The binder covers a sheet of strands on a cyanobacterial HicB family antitoxin, part of a type II toxin-antitoxin system, together with a neighbouring loop rich in proline. This surface mixes nonpolar side chains with charged ones.

The target sequence is: MVQEVTRDEPLYSCIVPLNSLTGNQEEELTTFGTSAQKAITQAEQILANNYCCDAAKIQKLMKLSRIEYLSPWCSPSEI

The starting binder is an antibody Fv: VH: EVQLQQSGPVLVKPGASVKISCKASGYRFAIHFMHWVRQSNGKSLEWIGRILPGIGHTSYKHNFKDKASLTVDKSSSTAYMELHSLTSEDSAVYYCARNPYDYWGQGTTLTVSS VL: QAVVTQESALTTSPGETVTLTCRSSTGAITEDHYPNWVQEKPDHLFTGLIAGTSKRMPGVPARFSGSLIGDKAALTITGAQTEDEAIYFCALKYNGEDVFGGGTKLTVL

Here is the predicted structure of the unmutated complex.
């Protein structure tokens, strides 16, 4: 499992709603990366390994995800 | 509604440490940087540092690097600032503020007195 | 070490336009300094007005606007109101650190 490197700014977050897995409307998976793709990849790995999702389920969940651009200079913004 | 609720006023003796809390609600805590700022003598503001709660990444003003330690508890959406080796010069009102300074806590008055 | 300078006090009247300025000791202020404007009202009531030069925060009245004017960052209040009497701070970013100005006390008479 690739640990996110947290020294770089700005960052990206990937936010995946988990309500279809847990039944909890407010439950989300949040991952971070120095690029959008790194944040996405971390989310996919967690869904596979920790939530036991197969590839089809992961693809469906990731379609519901949001990517946010993060910096200490402005509010998070969706990309 | 975004809210930042800070812990109450603190009176301590020189040399002590204190931990000030800032409980956040009404937004995604993990992805918004949290700043800490102090106000001395009712006017001047000094930036202490910031933390990105989701990963615990911190940045500090150079002169606060050994004075302050920023942490979070993600499960309770609470940010913390610990201040070390306090002197009377650390007496101030301390604030948490969400980046980019849009919402602020109510302030925590710290009095360091012998 | 950067120093951020603001007018110590300004006086205006209801309905007038007033501009507060923020100057950097390092030279001209640019978008990359990310000028922020914050209002302090009595009893330590702080709220953000403007982020990143000109972006008005949600819920902030339209009479507040931010800009760069010459070498300075500026907060303009178009049609000042008596409730705008407050202290206004700017903050600039330098090498990942934030520096606040000394604050401008705005009196509305």
């Amino acid at each position: 499992m690739v640990q996110e490197v947290t020294r770089d700014e700005p960052l990206y977050s990937c936010i995946v709603p988990l309500n279809s897995l847990t039944g909890n409307q407010e439950e989300e998976l949040t991952t971070f990366g120095t690029s959008a793709q790194k944040a996405i990849t971390q989310a996919e790995q967690i869904l596979a390994n920790n939530y036991c999702c197969d590839a089809a389920k992961i693809q469906k969940l990731m379609k519901l995800s949001r990517i946010e651009y993060l910096s200490p200079w402005c509010s998070p913004s969706e990309i | 509604e975004v809210q930042l609720q800070q812990s109450g006023p603190v009176l301590v003796k020189p040399g002590a440490s204190v931990k000030i809390s800032c409980k956040a609600s009404g937004y995604r805590f993990a992805i918004h940087f949290m700043h800490w700022v102090r106000q001395s003598n009712g006017k001047s503001l000094e930036w202490i540092g910031r933390i990105l709660p989701g990963i615990g990444h911190t940045s500090y003003k150079h002169n606060f690097k050994d004075k302050a330690s920023l942490t979070v508890d993600k499960s309770s959406s609470t940010a913390y600032m610990e201040l070390h080796s306090l002197t009377s010069e650390d007496s101030a009102v301390y604030y948490c503020a969400r980046n980019p300074y849009d919402y602020w806590g109510q302030g925590t008055t710290l009095t360091v007195s012998s | 070490q950067a120093v951020v300078t603001q007018e110590s006090a300004l006086t205006t009247s209801p309905g007038e336009t007033v501009t507060l300025t923020c100057r950097s000791s390092t030279g001209a202020i640019t978008e990359d300094h990310y000028p922020n404007w914050v209002q302090e009202k009595p009893d330590h009531l702080f709220t953000g007005l403007i982020a990143g030069t000109s972006k008005r925060m949600p819920g902030v009245p339209a009479r507040f606007s931010g800009s760069l004017i010459g070498d300075k960052a500026a907060l303009t209040i178009t049609g000042a109101q008596t409730e705008d009497e407050a202290i206004y701070f700017c903050a600039l970013k330098y090498n990942g650190e934030d520096v606040f100005g000394g604050g401008t006390k705005l009196t509305v008479l």

Every structure here is a prediction, and every reported effect rests on a computed assessment of the interface, with nothing measured. H: and L: mark the binder's heavy and light chains, and residues without a prefix are the target's. Numbering runs sequentially along each chain, following no antibody scheme.

At the outset, the heavy chain's first two binding loops, CDR-H1 and CDR-H2, cover the strands. CDR-H3 and the light chain meet the loop from Ser71 to Pro76. Each trial modifies the parent sequence, the best design so far, and is compared with it.

## A lysine in CDR-L3

Does leucine in place of L:Lys93 leave the binder binding better or worse than the parent sequence? Worse, by prediction. The lysine lays its long side chain against Trp73 and hydrogen bonds to the backbone of Pro72. Leucine is shorter, branched and unable to donate that bond, which may matter, although the variant's placement is too uncertain to show what is lost. The lysine stays.

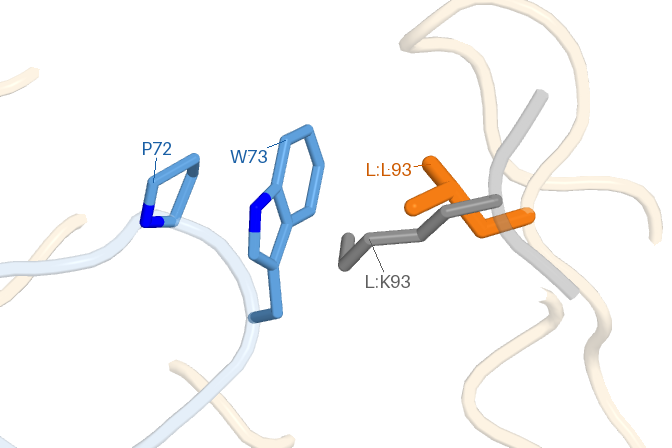
Leucine in place of L:Lys93 near Pro72 and Trp73, with the old side chain gray, the new one orange and the target's residues blue. Throughout, dashed lines are the polar contacts of just the one model drawn; the text follows the consensus of the predictions, so the two can differ.

## An isoleucine in CDR-H1

Lysine in place of H:Ile31: keep or toss? Toss, since predicted binding worsens. The isoleucine touches Phe32, Glu68, Leu70 and Pro76, a largely nonpolar patch. Glu68 could in principle pair with a lysine, but the variant finds no reliable position on the target. Burying a charge among the other three residues probably costs more than that pairing could repay.

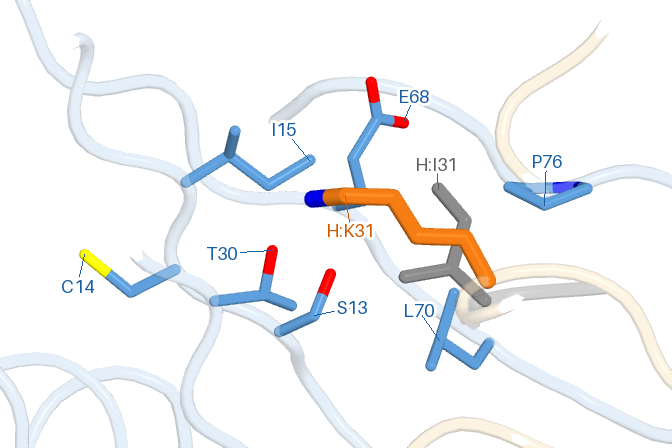
Lysine in place of H:Ile31, laid onto the parent's pose near Glu68, Leu70 and Pro76.

## CDR-H1 together with CDR-L1

Were the binder to carry leucine in place of H:Arg28, arginine in place of H:Ile31 and threonine in place of L:Tyr34, how would it fare? Likely worse than the parent sequence. H:Arg28 forms a salt bridge with Glu28, despite the like charge of Arg66 nearby, and L:Tyr34 rests against Trp73. The substitutions remove that arginine and that ring while again putting a charge at H:31. With no dependable model of the complex, we cannot divide the blame, and all three are dropped.

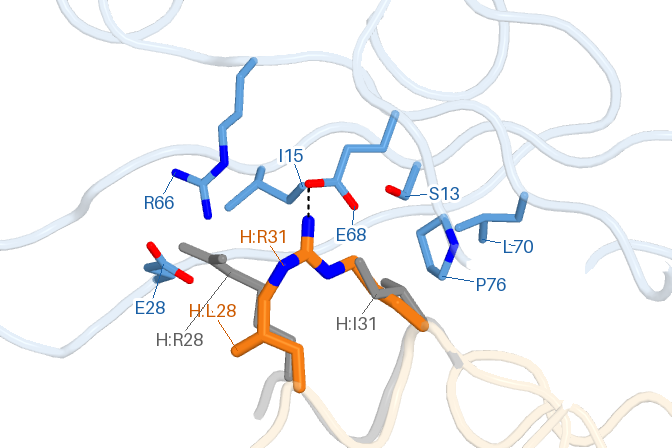
Leucine in place of H:Arg28 and arginine in place of H:Ile31, near Ile15, Glu28, Arg66, Glu68 and Leu70.

## An arginine in CDR-H2

Suppose we introduce phenylalanine in place of H:Arg50. Is binding predicted to drop? No, it is predicted to rise. Both side chains lie against Pro72, but an aromatic face is a natural partner for a proline ring and may suit it better than an arginine that has no salt bridge here. Elsewhere, H:Arg28 gains contact with Ile15 and H:Phe33 with Leu70, while L:Lys93 loses its hydrogen bond to Pro72. The phenylalanine joins the parent sequence.

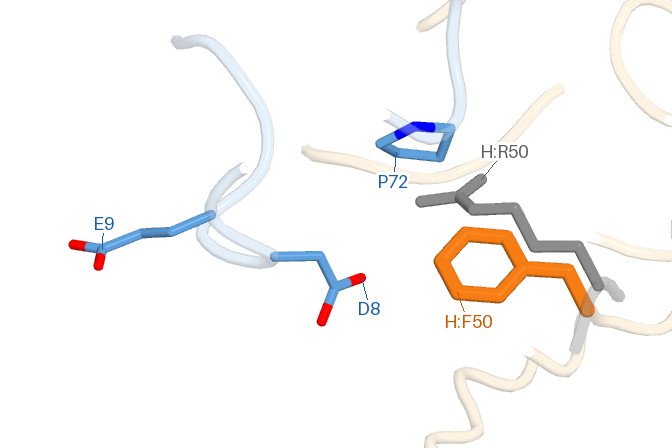
Phenylalanine in place of H:Arg50, near Asp8, Glu9 and Pro72.

## An alanine in CDR-H1

If we were choosing variants to order, would leucine in place of H:Ala30 promise better or worse binding? Better, according to the prediction. Alanine only grazes Phe32, whereas leucine reaches across to Thr30, plausibly covering strand surface that a methyl group leaves open. H:Ile55 also picks up Leu11, and the bond from L:Lys93 to Pro72 returns. We carry the leucine forward.

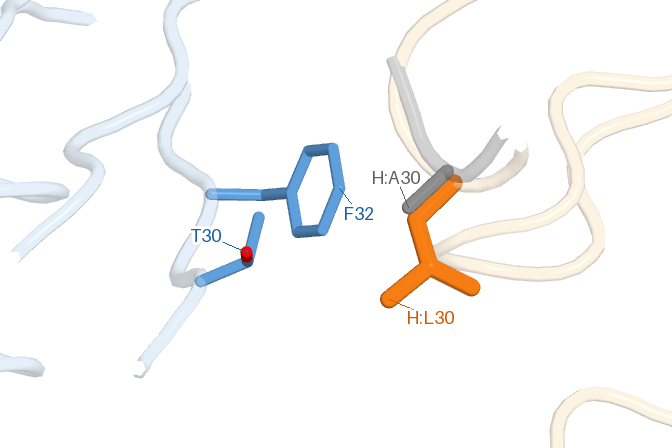
Leucine in place of H:Ala30, beside Thr30 and Phe32.

## A glycine in CDR-H2

May I ask whether glutamate in place of H:Gly54 is bad news for binding? Yes, the predicted loss is large. The glycine just brushes Phe32, and the glutamate variant has no trustworthy placement. A charged side chain may be unwelcome so near that ring, or the loop may need a backbone shape that glycine adopts most easily. We retain the glycine.

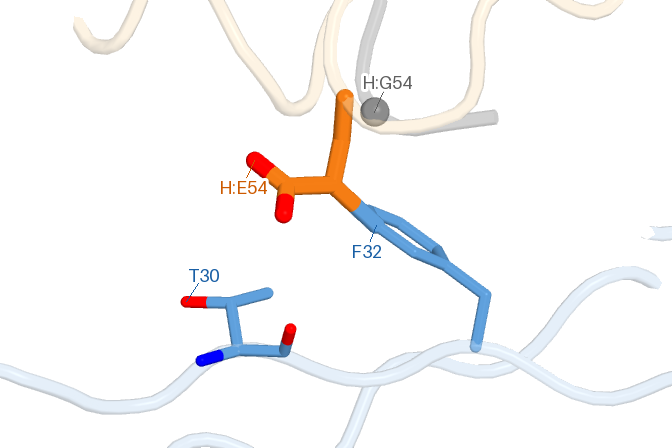
Glutamate in place of H:Gly54, near Thr30 and Phe32.

## Two valines

With valine in place of both H:Leu30 and L:Tyr34, does the binder hold the target better or worse than the parent sequence? The prediction says worse. The valines still touch Thr30 and Trp73 respectively, but smaller side chains presumably cover less of each. H:Ile55 loses Leu11, and L:Lys93 loses its backbone bond. New contacts do appear, from H:His35 to the Pro72 backbone, H:Leu52 to Phe32 and H:Ser59 to Arg7, yet they evidently do not compensate. Neither valine is tested alone, and neither is kept.

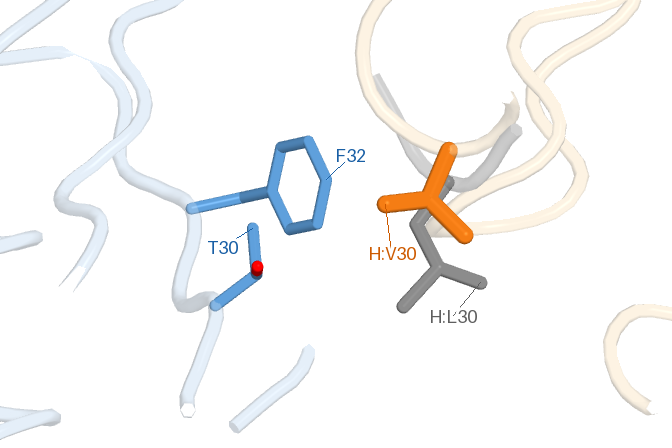
Valine in place of H:Leu30, beside Thr30 and Phe32.

## Histidine in CDR-H1

Do we keep or toss histidine in place of H:Leu30? Toss, as computed binding falls sharply. Where leucine sits against Thr30, histidine barely reaches either Thr30 or Phe32. Size alone therefore seems insufficient, and a flat, polar ring probably cannot fit the strand as leucine does. Alanine also makes little contact, so lost packing may be only part of so large a fall.

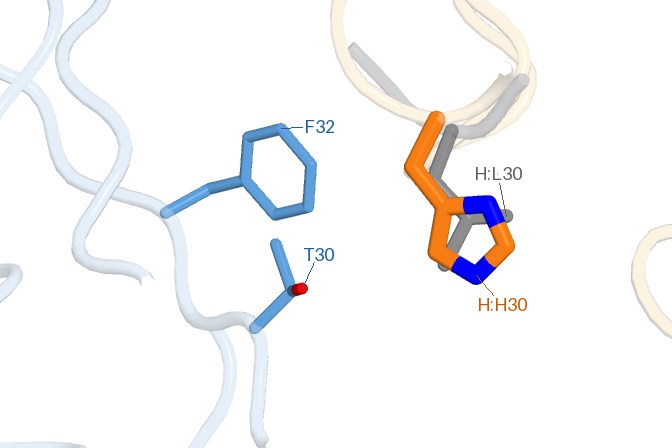
Histidine in place of H:Leu30, beside Thr30 and Phe32.

## CDR-H2 together with CDR-H3

How would the binder fare with valine in place of H:Gly54, methionine in place of H:Ile55 and tryptophan in place of H:Asn99? Likely far worse than the parent sequence. In the parent, H:Ile55 contacts Leu11 and Phe32, while H:Asn99 touches Pro72 and hydrogen bonds to the backbone of Ser71 and Cys74. A bulky indole is unlikely to reproduce those bonds, and valine adds bulk where there was only glycine. The variant cannot be placed with confidence, so these remain suspicions, and the set is discarded.

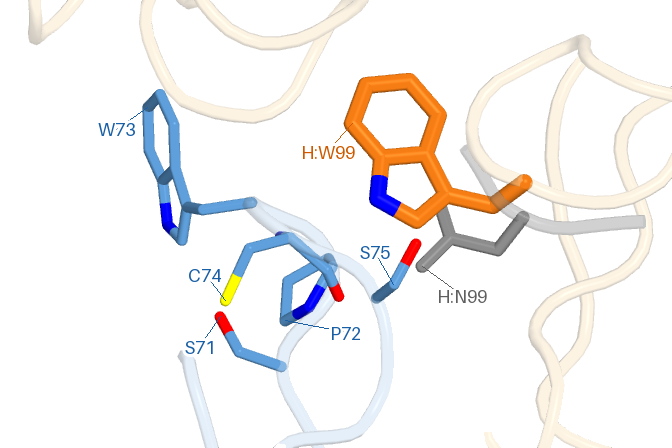
Tryptophan in place of H:Asn99, beside the loop from Ser71 to Ser75.

## The two CDR3 loops

Assume phenylalanine in place of H:Tyr101 and proline in place of L:Asp98. Does predicted binding drop? No, it rises. Neither original residue has a lasting contact with the target, nor does the new phenylalanine, but the proline settles against Trp73. H:Leu52 gains Phe32, while H:Ile55 loses Leu11 and L:Lys93 loses its bond to Pro72. Proline against an indole ring is an attractive explanation, though the paired substitutions do not isolate it. Both enter the parent sequence.

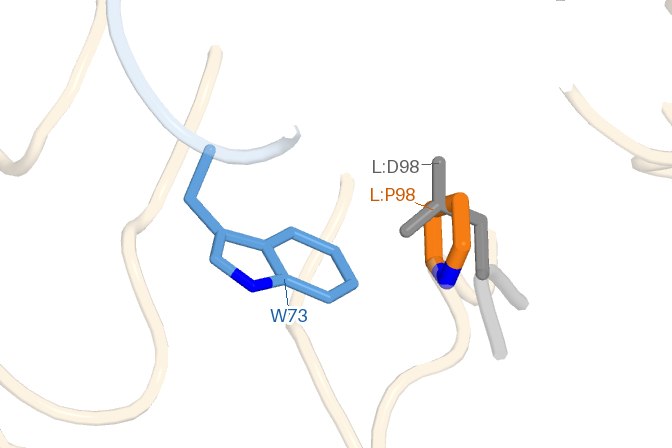
Proline in place of L:Asp98, next to Trp73.

## Three loops at once

Would a variant with serine in place of H:Leu52, phenylalanine in place of H:Asp102 and histidine in place of L:Tyr34 be a better or worse one to order? Much worse, with a steep drop in predicted binding. H:Leu52 lies against Phe32 and Leu70, whereas serine only skims Leu11. At H:102, a faint contact with Ser75 disappears. The histidine keeps contact with Trp73 and adds a bond to its backbone, while H:Phe33 gains Leu11 and H:His35 engages Pro72. Uncovering the nonpolar strand residues may outweigh these gains, but no substitution can be singled out. The parent stands.

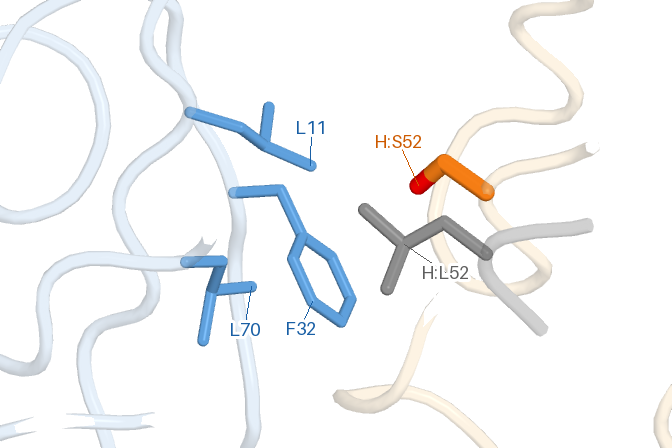
Serine in place of H:Leu52, near Leu11, Phe32 and Leu70.

## Proline in CDR-H2

Is proline in place of H:Gly54 bad news for the binder? Yes, predicted binding is far weaker. The glycine's light touch on Phe32 gives way to a complex with no settled arrangement. Charged, branched and cyclic replacements have now all fared badly here, the valine in company with other changes. That suggests a need for glycine's small size or backbone freedom, so it stays.

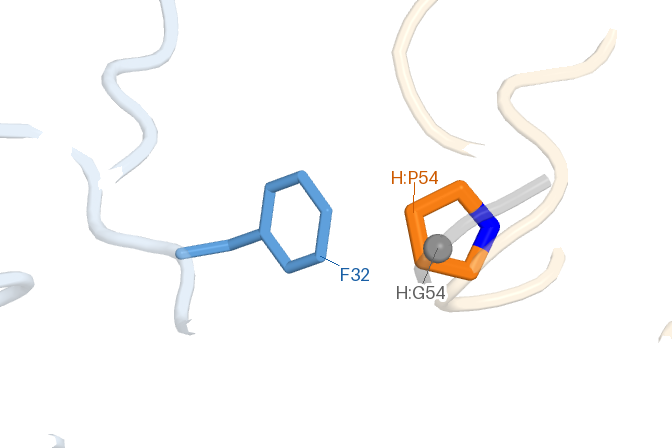
Proline in place of H:Gly54, next to Phe32.

## A valine and a charge reversal

Would valine in place of H:Ile55 and arginine in place of L:Glu97 leave the binder holding the target more or less tightly than the parent sequence? Less tightly, as modelled. In the current parent, H:Ile55 touches Val2 and Phe32, and the shorter valine keeps only Phe32. L:Glu97 lies against Arg7 in a salt bridge, which the arginine trades for one with Glu4. H:Leu52 also loses Phe32 and Leu70. The thinner nonpolar packing, the exchange of partners or both could be responsible, and we keep neither substitution.

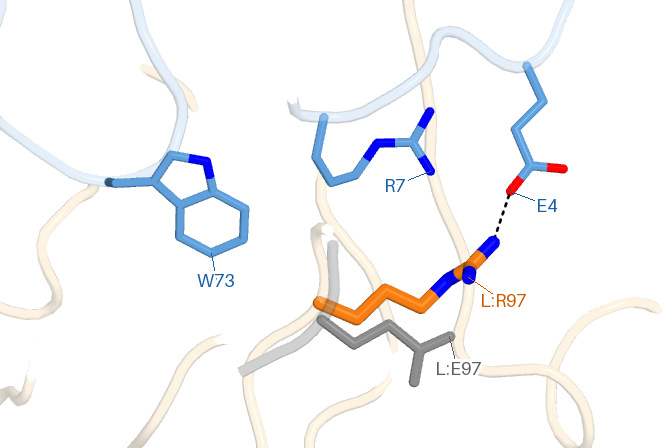
Arginine in place of L:Glu97, near Glu4, Arg7 and Trp73.

## Methionine, leucine and glutamine

Keep or toss methionine in place of H:Ile55, leucine in place of H:Asn99 and glutamine in place of L:Lys93? Toss, because predicted binding is much poorer. Methionine keeps Phe32 and swaps Val2 for Leu11. Leucine touches Pro72, Trp73 and Cys74 but cannot make asparagine's hydrogen bonds to the backbone. Glutamine stays against Trp73 but lacks the salt bridge that the lysine makes with Asp8 in this parent. The binder shifts on the target, with L:Tyr34 gaining Cys74 and L:Pro98 losing Trp73. A reasonable inference is that the lost polar contacts help to position it.

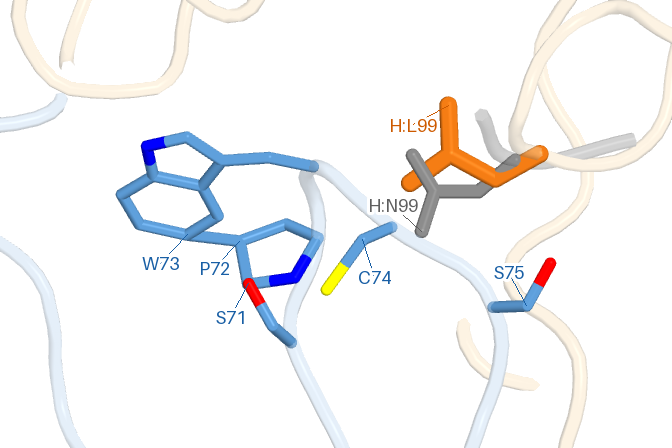
Leucine in place of H:Asn99, beside the loop from Ser71 to Ser75.

## Tyrosine, arginine and aspartate

Were we to put tyrosine in place of H:Phe33, arginine in place of H:Phe50 and aspartate in place of L:Gly96, how would the binder fare? Likely better than the parent sequence. The tyrosine keeps Ser71 and Pro72 but lets go of Leu70, as does H:Leu52. The aspartate, like the glycine, only grazes the target. The restored arginine keeps Pro72, gives up phenylalanine's contact with Arg7 and forms a salt bridge with Asp8, which it lacks in the starting design. That pairing may explain why arginine now suits a position where phenylalanine earlier did better, although the credit belongs to the set. All three are kept.

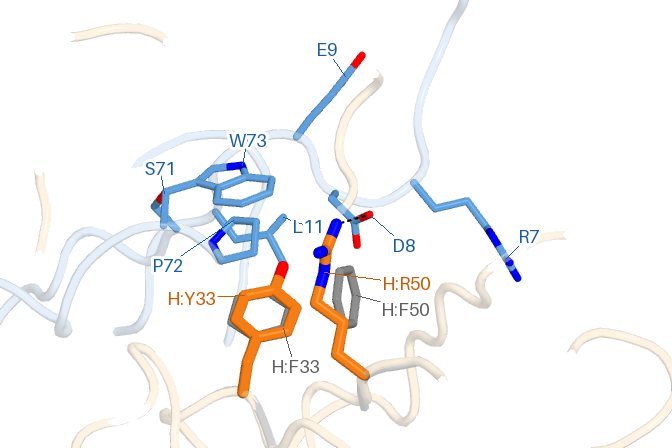
Tyrosine in place of H:Phe33 and arginine in place of H:Phe50, near Arg7, Asp8, Ser71 and Pro72.

## What the target wants

This last variant is the best overall, with a confidently modelled interface and predicted binding far better than at the start. It carries H:Leu30, H:Tyr33, H:Phe101, L:Asp96 and L:Pro98, with H:Arg50 back as it began.

Its sequence is: VH: EVQLQQSGPVLVKPGASVKISCKASGYRFLIHYMHWVRQSNGKSLEWIGRILPGIGHTSYKHNFKDKASLTVDKSSSTAYMELHSLTSEDSAVYYCARNPFDYWGQGTTLTVSS VL: QAVVTQESALTTSPGETVTLTCRSSTGAITEDHYPNWVQEKPDHLFTGLIAGTSKRMPGVPARFSGSLIGDKAALTITGAQTEDEAIYFCALKYNDEPVFGGGTKLTVL

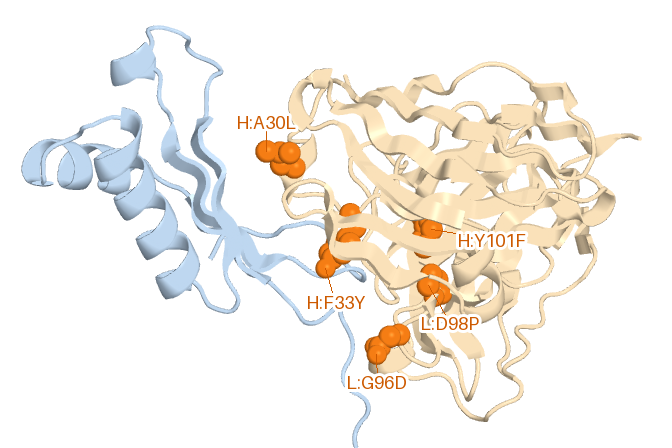
The final complex, with the target pale blue, the binder pale orange and the side chains that differ from the start as orange spheres.

Over the strands, the predictions favor aliphatic side chains: H:Leu30 on Thr30, H:Ile31 among Phe32, Glu68, Leu70 and Pro76, and H:Leu52 and H:Ile55 on Phe32, with glycine at H:54. At the proline-rich loop, they favor a small amide, H:Asn99, bonding to the backbone, an aromatic ring at H:33 against Pro72, and L:Tyr34, L:Lys93 and L:Pro98 around Trp73. Polar pairings complete the modelled interface, with H:Arg28 meeting Glu28, H:Arg50 and H:Ser59 meeting Asp8, and H:His57 bonding to the Arg7 backbone. Position H:50 can take phenylalanine or arginine, depending on its surroundings.

The predictions argue most directly against lysine at H:31, histidine at H:30, leucine at L:93 and replacing H:Gly54. With less certainty, since the evidence comes from combined substitutions, they also disfavor shrinking the side chains that cover Phe32 and Trp73, or trading the hydrogen bonds of H:Asn99 for nonpolar bulk.